# A nanobody against a bacterial KaiB domain

The starting design is a nanobody that lays its CDR2 against a helix and a neighbouring strand of the target, a bacterial KaiB domain-containing protein. Every structure and outcome here is computed, and no binding has been measured. Residues are numbered sequentially along each chain, without an antibody scheme.

Target: MFQLRLYVAGQTQRSRDAMRDLSALLEATMAGRYSLVIVDVLKEPEQAREYDVFATPTLVKSNPPPVRKVVGNFRDPERVLAGLGMRP

Starting nanobody: QVQLQESGGGLVQAGGSLRLSCKASGIAVREFIMTWYRQAPGKERELVALIFTKGGTATVDSVKGRFTISRDNVQNTVYLEMNNLKPEDTAVYYCNAERQEDGPQYWGQGTQVTVSS

Predicted starting complex, target first:
Amino acid sequence: MFQLRLYVAGQTQRSRDAMRDLSALLEATMAGRYSLVIVDVLKEPEQAREYDVFATPTLVKSNPPPVRKVVGNFRDPERVLAGLGMRP
Amino acid sequence: QVQLQESGGGLVQAGGSLRLSCKASGIAVREFIMTWYRQAPGKERELVALIFTKGGTATVDSVKGRFTISRDNVQNTVYLEMNNLKPEDTAVYYCNAERQEDGPQYWGQGTQVTVSS
Repeated sequence: MFQLRLYVAGQTQRSRDAMRDLSALLEATMAGRYSLVIVDVLKEPEQAREYDVFATPTLVKSNPPPVRKVVGNFRDPERVLAGLGMRP
Repeated sequence: QVQLQESGGGLVQAGGSLRLSCKASGIAVREFIMTWYRQAPGKERELVALIFTKGGTATVDSVKGRFTISRDNVQNTVYLEMNNLKPEDTAVYYCNAERQEDGPQYWGQGTQVTVSS
């Protein structure tokens, strides 16, 4: 079970694109094996500090160890999976 | 004509549970990203939980482990199971449907949830 956190800044087009692209990736590669939490750093800025998140959108894999982060966009599945420490 | 109708709100003691329903007509919920939002008096509307078109779900951190979103495509209904309710969960809860960036959004009228301490 992968524990994932998606950090976004507000309810913007960029945030919606990130969620849509991430959804496609997760459903294709990790269906039934992940949990996803959304953090809006404009509403909950303290939560970005927990994993040293400095930019949005950022995807954090908080479990299993080690913690991994992918920043930017999630349109390239191989790049995202590699960033999370997972084989494509 | 698209309509989203929320139900299941009410008054509950802290620690209690409620199940909200969002019955849709005019759309098929499986084709939309379905989201629960909430708005407390004097605060901005905030995302609570959502379910993607292929069934994956997400929640905001403050309700993780307490709230579960689900969908019944046959009944064309989305649910929010709320457990271990806290006074800070008090808000009007809204159902939202959106397809994609260029598509329309639809909103329900909201259902009040009040959690007493």

The binder's Thr59 pairs backbone to backbone with target strand residues Leu36 and Ile38, and its Ala58 rests against both. Binder Phe52 lies between target Ser23 and Leu36, while binder Lys54 and the Gly56 backbone meet target Glu27 on the helix. Salt bridges join binder Asp61 to target Arg5, and binder Glu98 to target Arg16. The starting design is the first lead.

Round 1. Against the target, L50F/T59N/Q105L is predicted to perform worse than the current lead. In CDR2, Phe50 makes fuller contact than leucine did, reaching target Met19 and Ile38, and Asn59 keeps the strand pairing. In CDR3, however, Leu105 gives up a faint contact with target Arg16, and binder Glu98 loses its salt bridge to that arginine. The lost charge pair may outweigh the added packing.

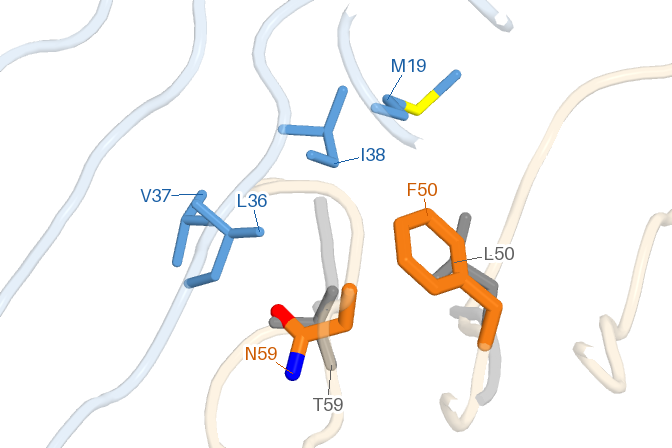
T59N and L50F beside target Met19, Leu36, Val37 and Ile38, with old side chains gray, new ones orange and target residues blue. Here and below, any dashes link polar atoms that lie close in one sampled model; the discussion ignores those that don't recur across predictions.

Round 2. The computed effect of F52N on target engagement is a large drop from the current lead. The binder's phenylalanine covered target Ser23 and Leu36; with a small polar amide there, the nanobody cannot be placed reliably. This single mutation suggests that the ring anchors CDR2 between helix and strand.

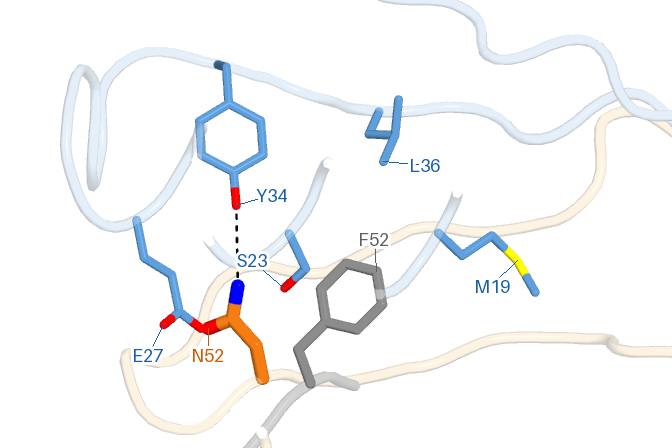
F52N with target Met19, Ser23, Glu27, Tyr34 and Leu36.

Round 3. G56I/T59I/E101D presumably makes the binder far inferior to the current lead, and its placement becomes uncertain. Binder Gly56 offered its backbone to target Glu27, Thr59 paired with the strand, and Glu101 only grazed target Arg20. A branched side chain replacing glycine may distort the CDR2 turn, though the three mutations are not separated.

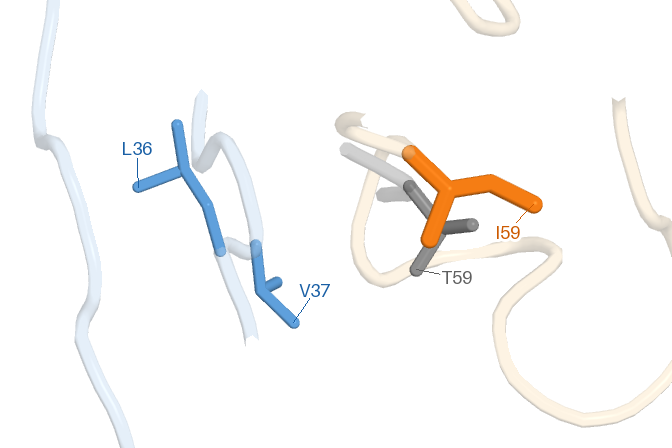
T59I beside target Leu36 and Val37.

Round 4. Against the current lead, T53L/A58G/E101D is predicted to give a better binder, and all three mutations are carried forward. Binder position 53, previously out of contact, now makes a backbone hydrogen bond to target Glu27. Gly58 touches target Leu36 and Ile38 less than alanine did, and Asp101 loses a marginal contact with target Arg20. Meanwhile binder Ile33 settles against that arginine, and Leu50 against target Ile38. Removing a methyl group may let the surfaces sit closer, but no one mutation can be credited.

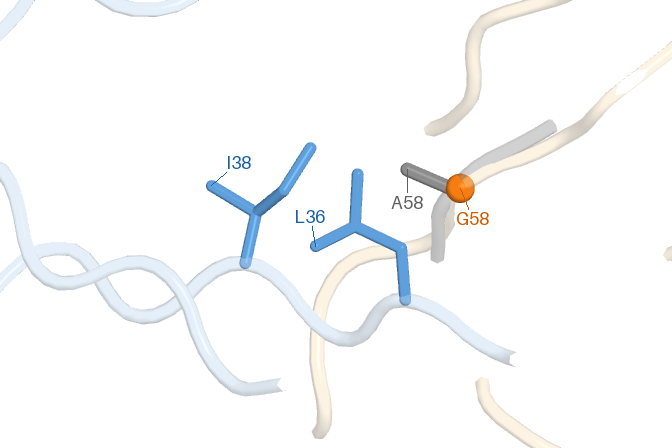
A58G beside target Leu36 and Ile38.

Round 5. The A28I/P104Q variant performs better than the current lead in prediction, and replaces it. Neither position, in CDR1 and CDR3 respectively, holds a contact before or after. Elsewhere, binder Gln100 gains a hydrogen bond to the backbone of target Arg20. Binder Asp102 loses its salt bridge to that arginine, but also escapes the like charge of target Asp17. An indirect rearrangement of CDR3 is a plausible explanation.

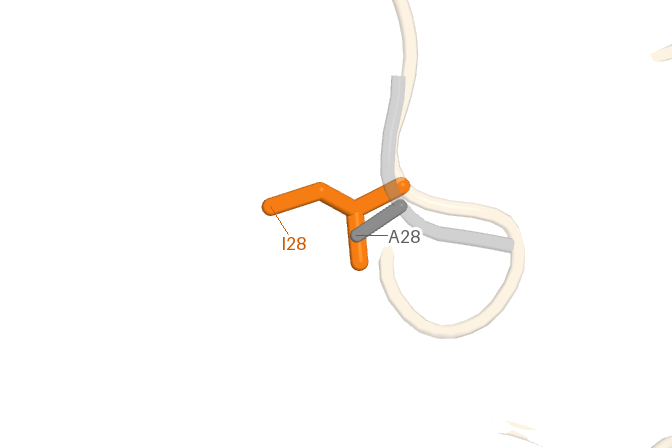
A28I, with no target residue near enough to draw.

Round 6. With G55P/G56P/G103E, modelled engagement falls far below that of the current lead, and no dependable complex emerges. Binder Gly55 hydrogen-bonded to target Glu27 through its backbone, with Gly56 close by. Proline has no backbone NH and restricts the turn, so it probably suits this spot poorly. Glu103 also adds charge where glycine skimmed target Arg20.

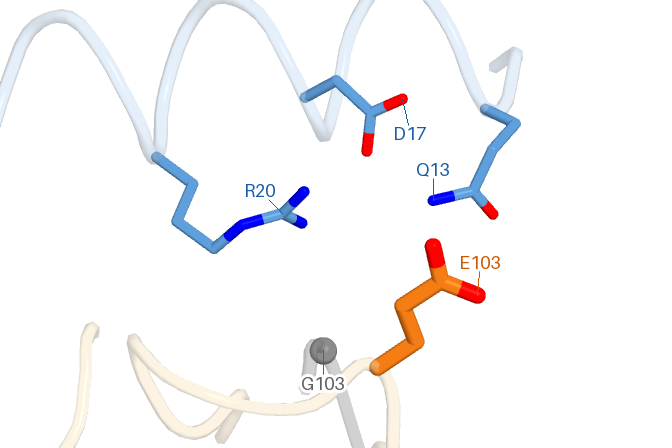
G103E with target Gln13, Asp17 and Arg20.

Round 7. F52I/G55Y/T57H presumably leaves binding far weaker than in the current lead, with no trustworthy docking. The binder loses the ring that lay on target Ser23, Glu27 and Leu36, and gains bulk at the glycine bonded to Glu27. Either could be responsible. Binder Thr57 had only brushed target Tyr34 and Leu36.

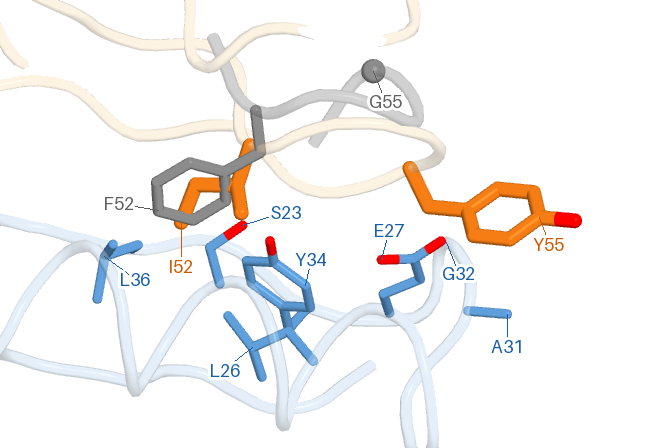
F52I and G55Y with target residues including Ser23, Glu27, Tyr34 and Leu36.

Round 8. V29F is predicted to make a better binder than the current lead, and is kept. Neither valine nor phenylalanine at this CDR1 position has a lasting contact with the target. Yet binder Tyr37 gains a hydrogen bond to target Arg16, and binder Leu50 now rests on target Met19. The larger residue may adjust the nanobody's own packing, though the contacts do not show how.

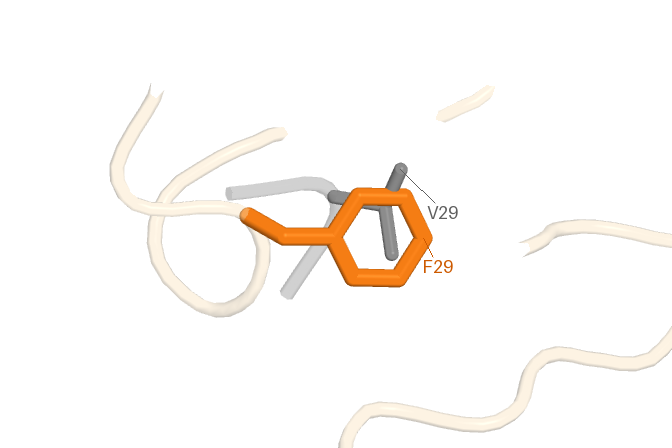
V29F, with no target residue within drawing range.

Round 9. Against the target, G55T/G58D is computed to perform far worse than the current lead, without settling into a reliable position. Threonine adds a branch at the binder glycine bonded to target Glu27. Aspartate brings a charge to where Gly58 lightly touched hydrophobic target Leu36 and Ile38. Both are plausible liabilities.

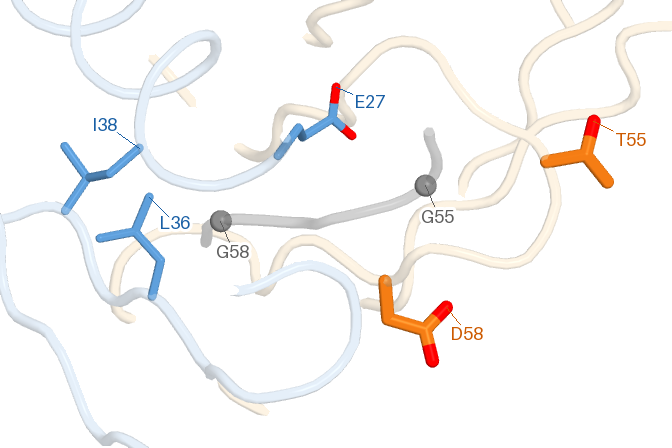
G58D and G55T, laid onto the earlier design's pose, with target Glu27, Leu36 and Ile38.

Round 10. The predicted effect of I33L/G56M/E98G is a steep loss of engagement relative to the current lead, leaving the arrangement unresolved. Binder Ile33 lay against target Arg20, Gly56 bonded to target Glu27, and Glu98 formed salt bridges with target Arg16 and Arg20. Removing that acid is an obvious suspect, but Gly56 is also replaced, as in rounds 3 and 6.

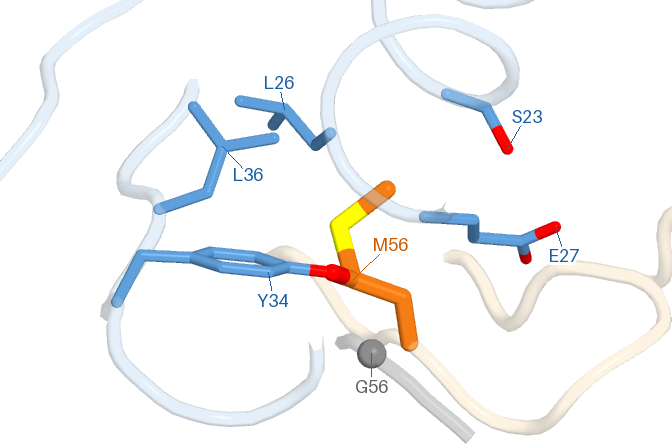
G56M with target Ser23, Leu26, Glu27, Tyr34 and Leu36.

Round 11. G58N/N96S presumably makes the binder far inferior to the current lead, and no convincing complex is found. Both original residues made only slight contact, Gly58 with target Leu36 and Ile38, and Asn96 with target Arg16. Together with round 9, this suggests that binder position 58 has little room for a polar side chain, although neither round isolates it.

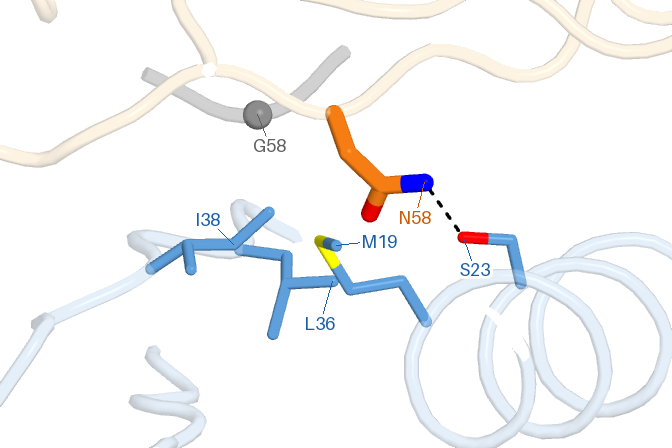
G58N with target Met19, Ser23, Leu36 and Ile38.

Round 12. T57I is predicted to leave binding about level with the current lead, and is not adopted. Threonine and isoleucine alike only graze target Tyr34 and Leu36. This CDR2 side chain apparently lies too far out for added hydrophobicity to help.

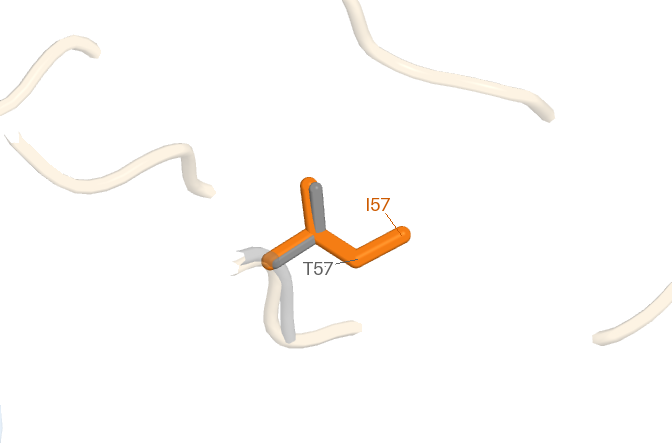
T57I, with no target residue close enough to be shown.

Round 13. The G55N/T59N/R99K variant performs about on par with the current lead in prediction, so the lead stands. Binder Asn55 loses the backbone bond to target Glu27 but stays nearby; asparagine can adopt glycine-like turn conformations, which may explain the tolerance. Asn59 again preserves the strand pairing, as expected of a backbone interaction. Lys99, like the arginine before it, only brushes target Arg20.

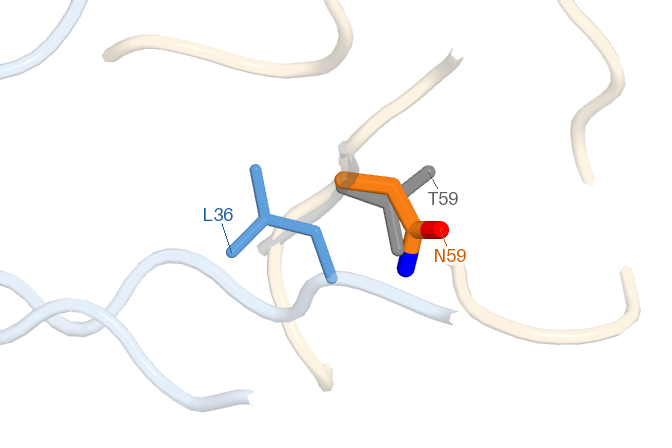
T59N beside target Leu36.

Round 14. With E31S/F32Y, computed engagement is comparable to that of the current lead, which is retained. Neither CDR1 position makes a consistent target contact before or after, so removing a charge and adding a hydroxyl seem to matter little here.

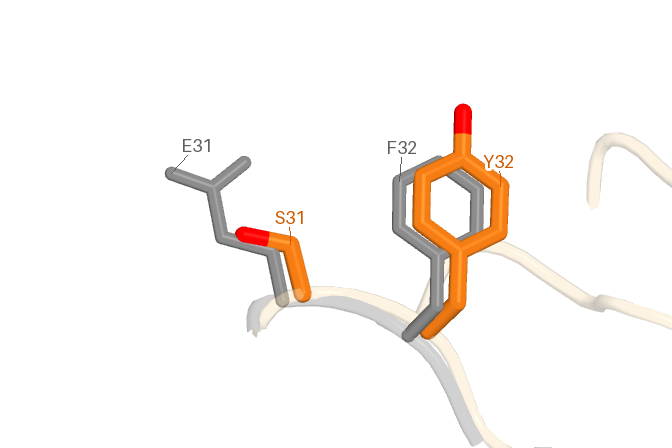
E31S and F32Y, with no target residue near enough to appear.

Round 15. F52Q/G103D presumably makes the binder far weaker than the current lead, and its position is no longer well defined. Binder Phe52 spanned target Ser23, Glu27, Tyr34 and Leu36, whereas Gly103 scarcely reached target Arg20. Given round 2, trading the ring for an amide is the likelier cause.

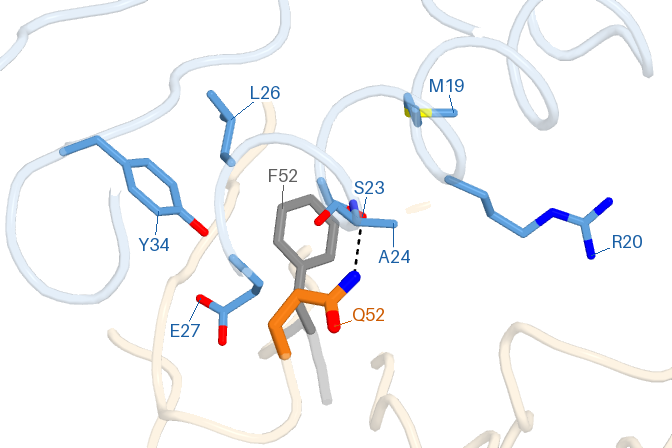
F52Q with target residues including Met19, Ser23, Leu26, Glu27 and Tyr34.

Round 16. Against the current lead, T35Y/F52R/L53K is predicted to give a far poorer binder, with no credible placement. Tyrosine adds bulk where binder Thr35 just touched target Arg16, and lysine replaces Leu53, whose backbone bonded to target Glu27. Arginine removes the Phe52 ring. Positive charges near Glu27 might look attractive, but they do not appear to compensate.

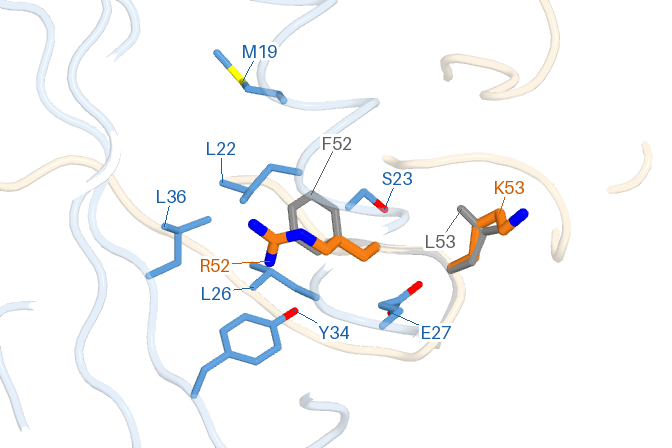
F52R and L53K, laid onto the earlier design's pose, with target residues including Ser23, Glu27, Tyr34 and Leu36.

The best design overall comes from round 8 and carries A28I/V29F/T53L/A58G/E101D/P104Q. It is predicted to bind far better than the start, with a confidently modelled interface.

Final nanobody: QVQLQESGGGLVQAGGSLRLSCKASGIIFREFIMTWYRQAPGKERELVALIFLKGGTGTVDSVKGRFTISRDNVQNTVYLEMNNLKPEDTAVYYCNAERQDDGQQYWGQGTQVTVSS

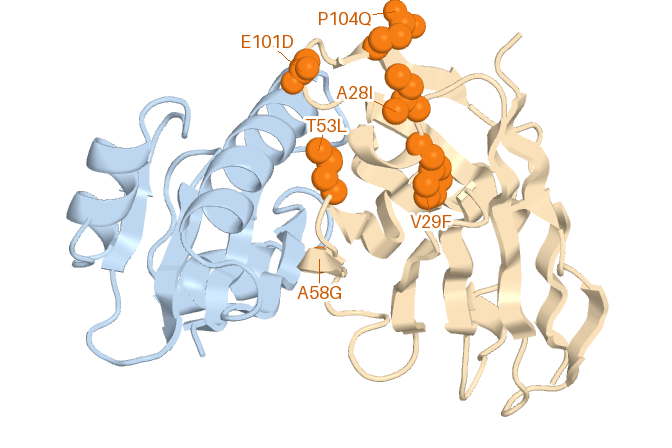
The final complex, with the target pale blue, the binder pale orange and side chains that differ from the start as orange spheres.

The predictions favor a CDR2 that fits closely between the target's helix and strand. Keep phenylalanine at binder position 52, since every variant replacing it fares far worse. Keep the backbone of binder residues 53 to 56 available to target Glu27, preferably with glycine at 56 and glycine or asparagine at 55. Binder position 58 appears to suit a minimal residue, while 59 pairs through its backbone and accepts threonine or asparagine.

Around this core, the modelled interface uses binder Leu47 and Leu50 on target Met19 and Ile38, and acids at binder positions 61 and 98 against the target's arginines. Binder Tyr37 and Gln100 add hydrogen bonds, and Ile33 lies against target Arg20. Positions outside the interface, such as binder 29, can help indirectly. The predictions argue against proline or bulk in the CDR2 turn, polar side chains at binder position 58, and losing the Glu98 salt bridges, though these warnings rest on combined mutations.